The target is an EthD domain-containing protein, or possibly one domain of it, with the sequence: MIKFAYMINRIDGISYDEFVDYHRQRHAPLFTSIPEARQYVRKYAVSHPVPAPGYPVPAFDGMTEIWFDSWEDINNFFSSANYKELVQPDERTFVDHDSVAVMVTEEKVIIS

The starting binder is an antibody Fv with these heavy-chain and light-chain variable domains: VH: EVQLVESGGGLVQPGGSLRLSCAASGFTDDTNAMHWVRQAPGKGLEWVGLILSYIDLIIYDPKFQDRATISADNSKNTAYLQMNSLRAEDTAVYYCARSKRNYLAYWGQGTLVTVSS VL: DIQMTQSPSSLSASVGDRVTITCRASRDIIYGINWYQQKPGKAPKVLIYYTNRLYEGVPSRFSGSGSGTDYTLTISSLQPEDFATYYCLQYYSSPRTFGQGTKVEIK

Modelled complex:
């Protein structure tokens, strides 16, 4: 199983709460609504920083993790028409794409 | 040289309506939010709301949402604040301000709205 | 809503004095706060963003500190042009909220 991890920052002008609300209430439902998400995506999680006294100021406003069965499925999903026409444009409305960081990883669970 | 100029203030009766304008000039290719902030005479600053017009995002302080409408005309580089059902407590200088990242970087000089019988 | 409480509401100080203004948020904030200066009859202008970063052209006598709920603006050596009202702003949550303001008067 392959995990796509996507670290994101909000666009200029919006507050953190506005970013979190849009991500969870608008973007995530859009992401799950396309047929290709049902076909290829095995797990989908969004994470957002909380106040953490004693830790550094977060370098990112959020993290999206998406699990797929294979590299081929990642490629098929992100090249799909509905992703490119519906999901990707919506990302540009709230995500600063110049500061994103991406990893495609093989996850090994050490403690469960 | 960047400028924000508010207009449309003046005297209005209680229950009346007013539309304020914020004309922006000197900004290059800009996706930053335009905010409305007001200040009653002798009082502090109060955030009203914002617009990010290129994505049609509008956010209000909930206490204004039922009688305020923020809009923009990108062809004129102008944002608007429509206030309805005005009360005496709405008497204030109304500023527009343009944000950068998470702060209000540029401010207009304000326009006075007086709500009085 | 996050309430921002400034103190003191006013103060008088002499030129050259060190001035400290505090701002307390009603709950923890990520990314800090902003400070604004407003002179009578003028629009506010930004002094500090992200708690401690000076805006372009702001004199180095201004500094900010704090985290979580407690934030401070310091003027290390007060100058005559620093007569103003100072506001903190949280931009972490909607609605954005200002403190009530602190008026700084020169003796």
């Amino acid at each position: 199983m392959i995990k796509f991890a996507y670290m994101i920052n909000r666009i200029d002008g919006i507050s953190y709460d506005e970013f979190v609300d849009y991500h969870r209430q608008r973007h995530a439902p859009l992401f799950t609504s396309i047929p290709e998400a049902r076909q290829y995506v095995r797990k989908y999680a969004v994470s957002h920083p909380v106040p953490a006294p004693g830790y550094p100021v977060p370098a990112f406003d959020g993290m999206t993790e998406i699990w797929f069965d294979s590299w081929e499925d990642i490629n098929n999903f992100f090249s799909s028409a509905n992703y490119k026409e519906l999901v990707q444009p919506d990302e540009r409305t709230f995500v600063d794409h110049d500061s994103v960081a991406v990893m495609v990883t093989e996850e090994k669970v050490i403690i469960s | 040289e960047v400028q924000l100029v508010e207009s449309g203030g003046g005297l209005v009766q209680p229950g009346g309506s007013l539309r304020l304008s914020c004309a922006a000039s000197g900004f290059t290719d800009d996706t930053n939010a335009m905010h409305w902030v007001r200040q009653a005479p002798g009082k502090g600053l109060e955030w009203v709301g914002l617009i990010l017009s290129y994505i049609d995002l509008i956010i209000y302080d909930p206490k204004f949402q039922d009688r305020a409408t923020i809009s923009a005309d990108n062809s004129k580089n102008t944002a608007y604040l429509q206030m309805n059902s005005l009360r005496a407590e709405d008497t204030a200088v109304y500023y527009c301000a343009r944000s950068k990242r998470n702060y209000l970087a540029y401010w207009g000089q304000g326009t006075l709205v007086t709500v009085s019988s | 809503d996050i309430q921002m409480t400034q103190s003191p509401s006013s103060l008088s100080a002499s030129v050259g004095d060190r001035v400290t203004i505090t701002c307390r948020a009603s709950r923890d904030i990520i990314y800090g706060i902003n400070w604004y200066q407003q002179k009578p009859g003028k629009a506010p202008k930004v002094l500090i963003y992200y708690t401690n970063r000076l805006y372009e052209g702001v004199p180095s006598r201004f500094s900010g500190s704090g985290s979580g709920t407690d934030y401070t603006l310091t003027i290390s050596s007060l100058q005559p042009e620093d007569f103003a009202t100072y506001y903190c702003l949280q931009y972490y949550s909607s609605p954005r909220t200002f403190g009530q303001g602190t008026k700084v008067e020169i003796k």

The site consists mainly of two target loops, around Gly13 and Pro51, and the start of the helix bearing Tyr16, Asp17 and Glu18. Residues are numbered sequentially along each chain, not by an antibody scheme. All structures and outcomes here are computed, and none has been measured. Each mutant is made from, and compared with, the reference, meaning the best design so far.

## Light-chain I30L

In CDR-L1, Ile30 rests against the target's Tyr16, Pro49, Val50, Pro51 and Pro58. The change to leucine is predicted to be harmless but no improvement, so the reference stands. Leucine meets the same residues, suggesting that this hydrophobic patch accepts either branching pattern.

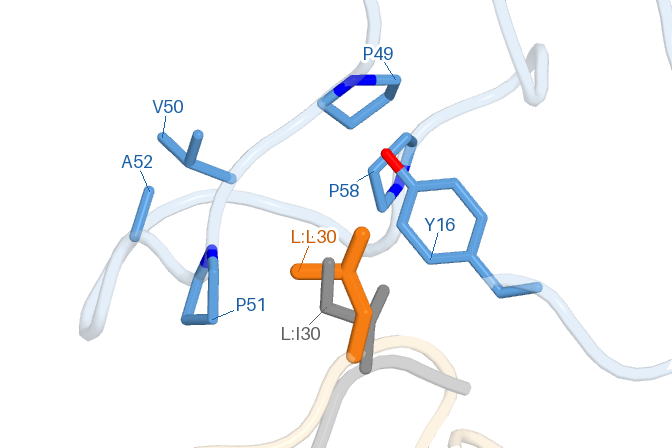
Light-chain I30L near target Tyr16, Pro49, Val50, Pro51 and Pro58, with the old side chain gray, the new one orange and target residues blue. Dashes in these pictures mark polar contacts in a single prediction; the text goes by what most predictions agree on, which may be fewer bonds.

## Light-chain Y92G

Tyr92 of CDR-L3 lies against target Tyr16 and forms backbone-to-backbone hydrogen bonds with Tyr16 and Asp17. Glycine here is predicted to be very harmful. No reliable binding mode emerges, perhaps because glycine removes the packing and loosens a backbone that must stay aligned with the target.

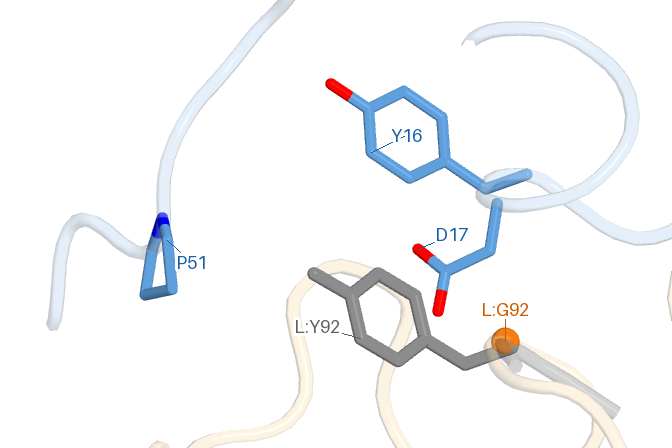
Light-chain Y92G beside target Tyr16, Asp17 and Pro51.

## Light-chain S93P

The neighbouring Ser93 hydrogen-bonds to target Asp17. The proline mutant is a far poorer predicted binder, and its position on the target is uncertain. Proline cannot donate a hydrogen bond and may also distort the loop.

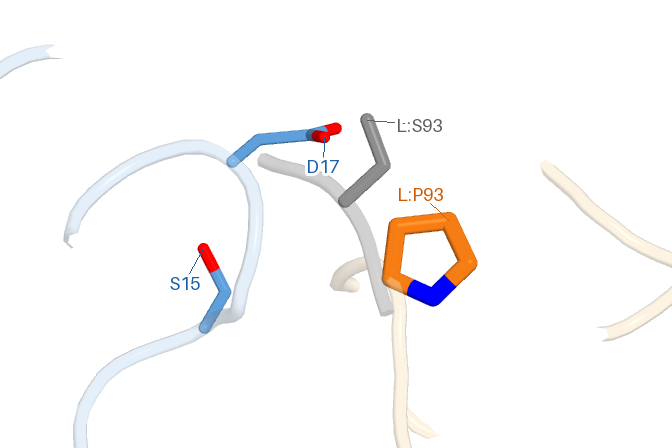
Light-chain S93P beside target Ser15 and Asp17.

## Light-chain S94K

Ser94, also in CDR-L3, touches and hydrogen-bonds to target Glu18. Lysine is predicted to destabilize the complex severely, leaving no dependable structure. Its charge ought to suit the nearby acids, so its length, or its proximity to light-chain Arg96, may be the difficulty.

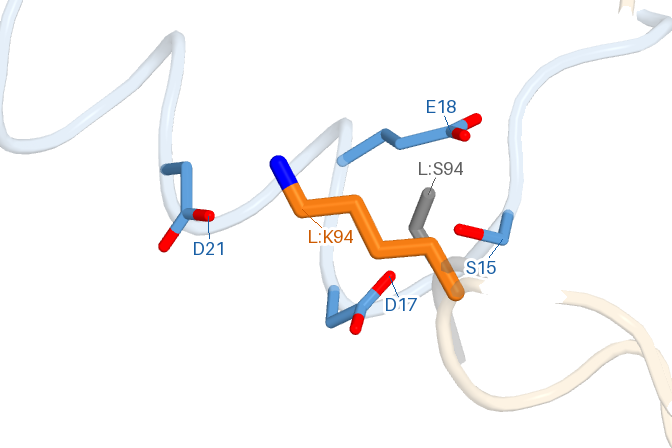
Light-chain S94K near target Ser15, Asp17, Glu18 and Asp21.

## Light-chain R96E

Arg96 of CDR-L3 forms a salt bridge with target Glu18, contacts Ser15 and hydrogen-bonds to the Gly13 backbone. With glutamate, the Fv is predicted to bind much more weakly and cannot be placed with confidence. Reversing the charge probably removes the donor for Gly13 and turns attraction to Glu18 into repulsion.

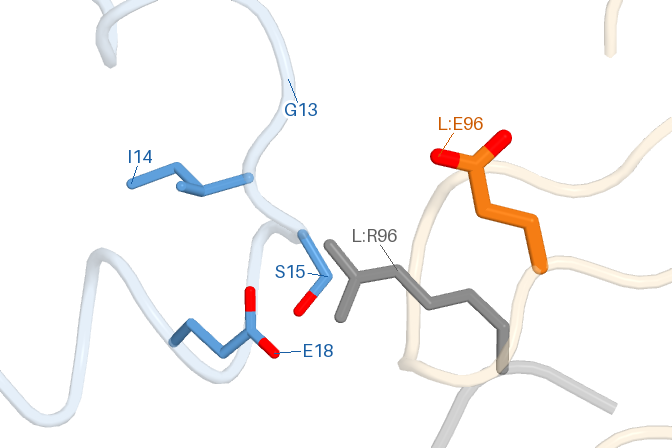
Light-chain R96E near target Gly13, Ser15 and Glu18.

## Light-chain Y91D

Tyr91 of CDR-L3 packs against target Gly13 and Ser15 and hydrogen-bonds to the Gly13 backbone. The aspartate mutant is a far better predicted binder and becomes the reference.

Asp91 forms a salt bridge with target Arg10 and a backbone hydrogen bond with Tyr16. Heavy-chain Ala33 and Asn102 gain hydrogen bonds to target Asp12 and Arg10, respectively, and heavy-chain Leu50 meets Gly13, while some packing on Glu18 and Pro58 is lost. Such widespread adjustment suggests that removing the bulky ring lets the target loop settle between the two chains, so charge need not be the main cause.

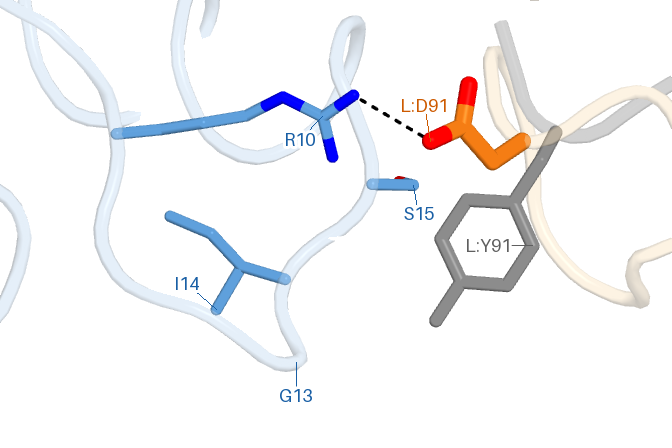
Light-chain Y91D near target Arg10, Gly13, Ile14 and Ser15.

## Heavy-chain L50T

Leu50 of CDR-H2 now sits against target Gly13. Threonine is predicted to be harmful. It scarcely reaches Gly13, and despite new contacts elsewhere, heavy-chain Asn32, Ala33 and Ser99 lose their hydrogen bonds to target Asp12. The longer leucine may hold the target loop in position for these bonds.

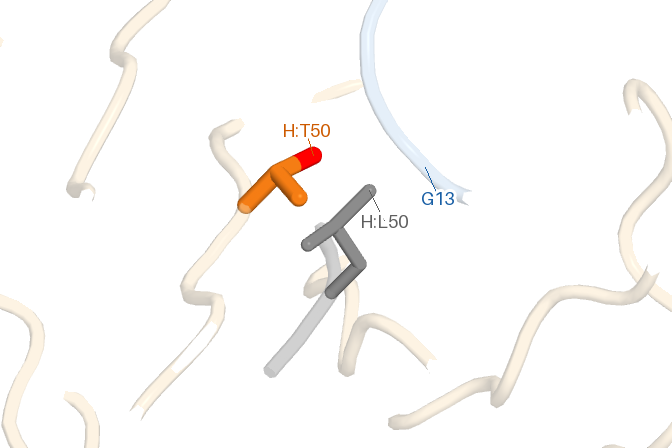
Heavy-chain L50T beside target Gly13.

## Heavy-chain R101Y

In the reference, Arg101 of CDR-H3 only grazes target Asp12. Tyrosine is predicted to destabilize the complex greatly, and no credible arrangement is found. So faint a contact does not explain the loss, though arginine may supply useful charge near Asp12 or support the loop's shape.

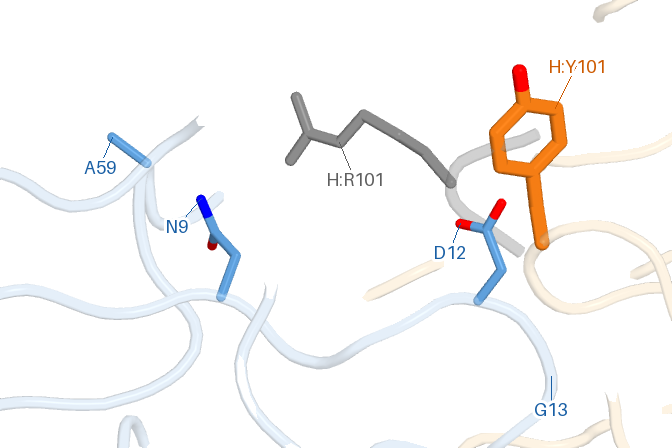
Heavy-chain R101Y near target Asn9, Asp12, Gly13 and Ala59.

## Light-chain S94N

Ser94 by now makes only glancing contact with target Ser15, Asp17 and Glu18. Asparagine is predicted to be helpful, and the change is carried forward.

Asn94 itself merely brushes Ser15 and Glu18, so its own contacts do not account for the gain. In the heavy chain, Tyr54 gains a hydrogen bond to the backbone of target Arg92, Ile55 reaches Ile11, and the Arg101 backbone bonds to Asp12, while Asn102 loses its bond to Arg10. The benefit may come from a small shift of the whole Fv.

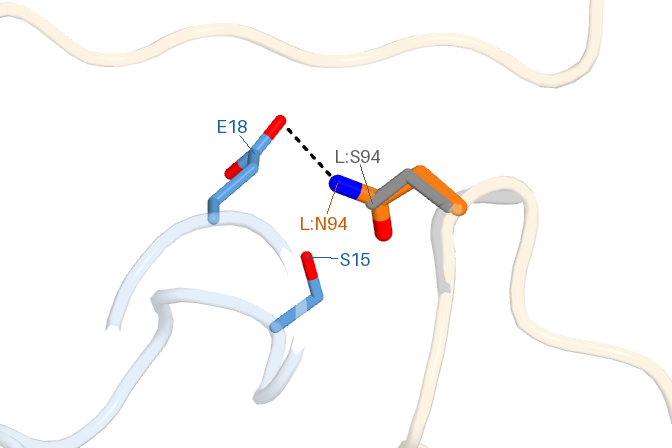
Light-chain S94N beside target Ser15 and Glu18.

## Light-chain S93Q

Ser93 still hydrogen-bonds to target Asp17. The glutamine mutant is predicted to bind much more weakly. The bond survives, but heavy-chain Ile55 leaves target Ile11 and light-chain Tyr31 leaves Pro51, although light-chain Ile30 gains Val50. Considered with proline, this suggests a need for a short donor, since a longer one may displace the Fv.

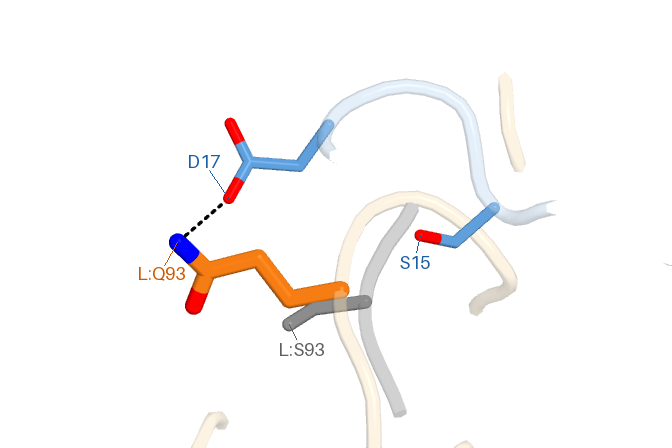
Light-chain S93Q beside target Ser15 and Asp17.

## Light-chain Y31M

Tyr31 of CDR-L1 covers target Pro51, Val57 and Pro58 and hydrogen-bonds to the Ala52 backbone. Methionine is predicted to be neutral and is not retained. It lies instead against Tyr16, Pro58 and Asp61. Light-chain Asp28, Ile30 and Arg96 gain packing while CDR-L2 loses contacts with Val57 and Pro58, and these effects appear to cancel.

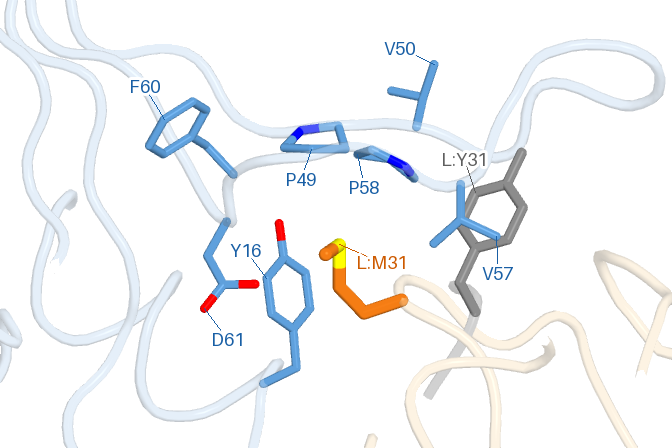
Light-chain Y31M near target Tyr16, Val57, Pro58 and Asp61.

## Heavy-chain R101E

Arg101 now hydrogen-bonds to target Asp12 through its backbone. The glutamate mutant is a poorer predicted binder. That bond disappears, as does the contact of heavy-chain Ile55 with Ile11. Repulsion from Asp12 is plausible but cannot be the whole account, since uncharged tyrosine also fares badly here.

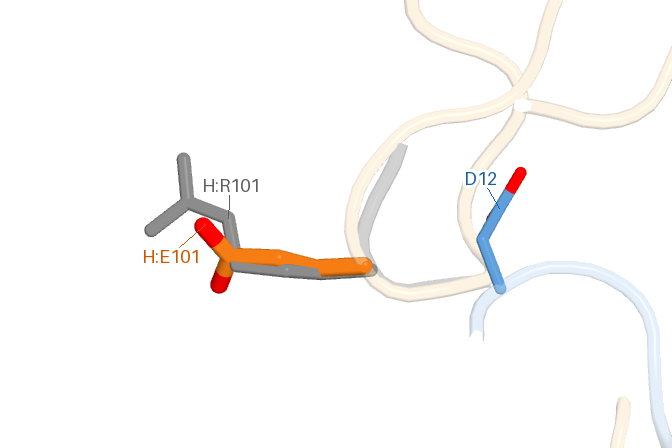
Heavy-chain R101E beside target Asp12.

## Heavy-chain I55S

Ile55 of CDR-H2 nestles against target Ile11 and Thr93. Serine is predicted to be very harmful. It retains only marginal contact with Ile11, and heavy-chain Tyr54 loses its bond to target Arg92. Hydrophobic bulk probably anchors this edge of the interface.

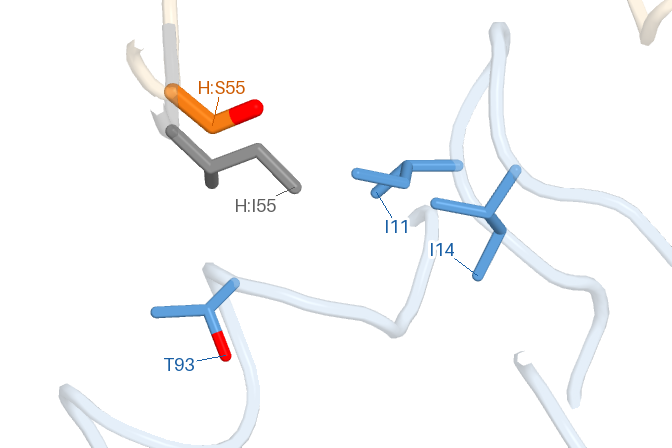
Heavy-chain I55S near target Ile11, Ile14 and Thr93.

## Light-chain G32N

Gly32 of CDR-L1 has no consistent contact with the target. Asparagine is predicted to stabilize the complex, and this mutant becomes the reference.

The new side chain hydrogen-bonds to target Arg10 and packs against Tyr16, apparently filling unused space. Light-chain Arg96 is no longer close to the like charge of Arg10 and gains contact with Ser15, while light-chain Asp28 meets Pro51. Relief of that repulsion may contribute.

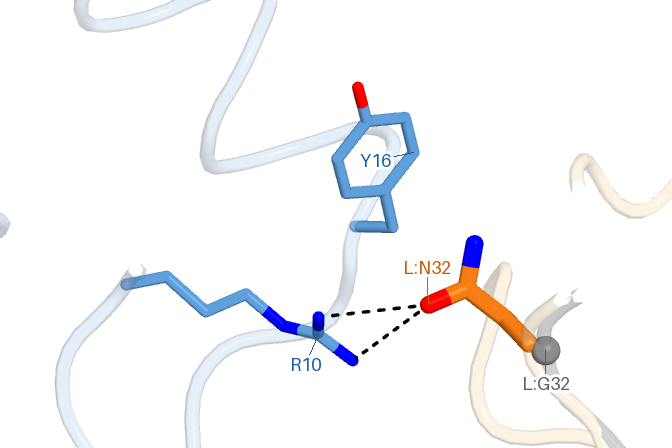
Light-chain G32N beside target Arg10 and Tyr16.

## Light-chain D91T

Asp91 makes a salt bridge with target Arg10, and backbone hydrogen bonds link it to both Arg10 and Tyr16. Threonine is predicted to be harmless, without displacing the reference. The salt bridge goes, the backbone bonds remain, and light-chain Asn94 gains a hydrogen bond to Glu18. Small size thus seems more important than charge, at least with light-chain Asn32 also engaging Arg10.

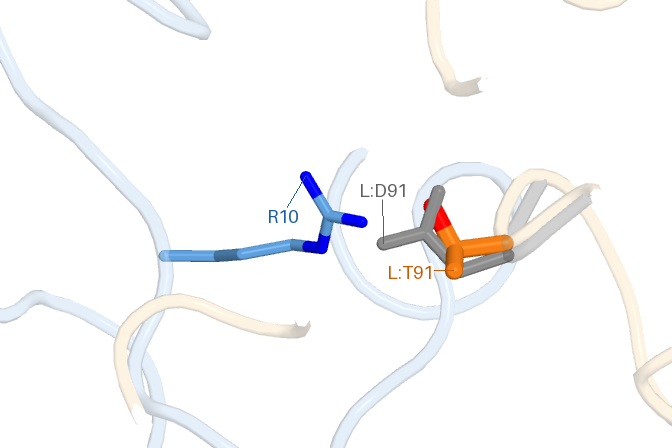
Light-chain D91T beside target Arg10.

## Light-chain Y92K

Tyr92 contacts target Tyr16 and Asp17 through both packing and backbone hydrogen bonds. Lysine leaves predicted binding essentially unchanged and is not adopted. It preserves these interactions and adds a salt bridge to Asp17, while light-chain Asn94 bonds to Glu18. Together with the glycine mutant, this suggests that the position needs a substantial side chain, though not necessarily a ring.

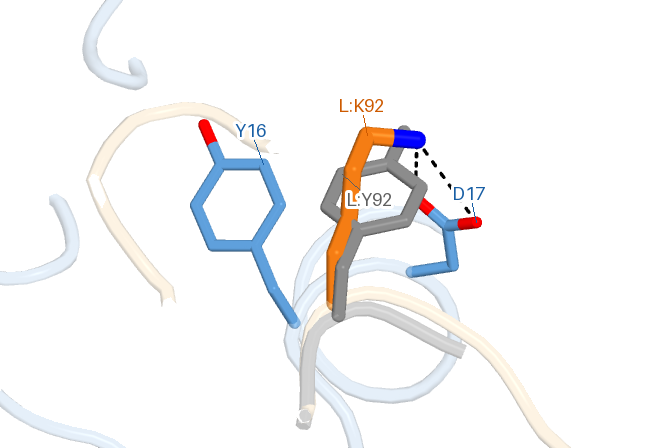
Light-chain Y92K beside target Tyr16 and Asp17.

## The resulting design

The best design carries light-chain Y91D, S94N and G32N, with the heavy chain unaltered. It is a far better predicted binder than the starting Fv, and its interface is modelled with confidence.

Its sequences are: VH: EVQLVESGGGLVQPGGSLRLSCAASGFTDDTNAMHWVRQAPGKGLEWVGLILSYIDLIIYDPKFQDRATISADNSKNTAYLQMNSLRAEDTAVYYCARSKRNYLAYWGQGTLVTVSS VL: DIQMTQSPSSLSASVGDRVTITCRASRDIIYNINWYQQKPGKAPKVLIYYTNRLYEGVPSRFSGSGSGTDYTLTISSLQPEDFATYYCLQDYSNPRTFGQGTKVEIK

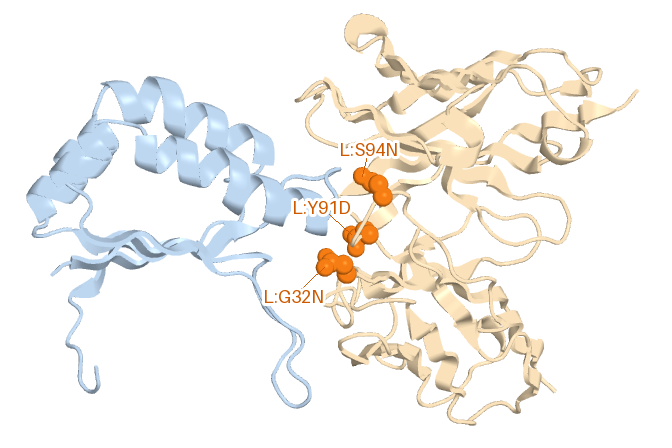
The final complex, with the target pale blue, the binder pale orange and the side chains that differ from the start as orange spheres.

## What the target asks of a binder

The predictions favor a CDR-L3 whose backbone pairs with target Tyr16 and Asp17. On the light chain, that calls for a small polar residue at 91, a side chain long enough to pack at 92, and serine at 93. Asparagine is preferred at 94 and at 32, where it engages target Arg10, and Arg96 supplies a hydrogen bond to Gly13. The proline-rich target loop suits hydrophobic residues at light-chain 30 and 31, with some latitude in shape.

On the heavy chain, the predictions favor leucine at 50 against target Gly13, isoleucine at 55 against Ile11 and Thr93, and arginine at 101. Heavy-chain Asn32, Ala33, Ser99 and Asn102 hydrogen-bond to target Asp12, although none is varied here.

The choices to avoid in the light chain are tyrosine at 91, glycine at 92, proline or glutamine at 93, lysine at 94 and glutamate at 96. In the heavy chain, they are small polar residues at 50 or 55 and tyrosine or glutamate at 101. An opportunity for a salt bridge does not by itself improve predicted binding, which appears to depend more on side chains sized to keep both chains seated on the target.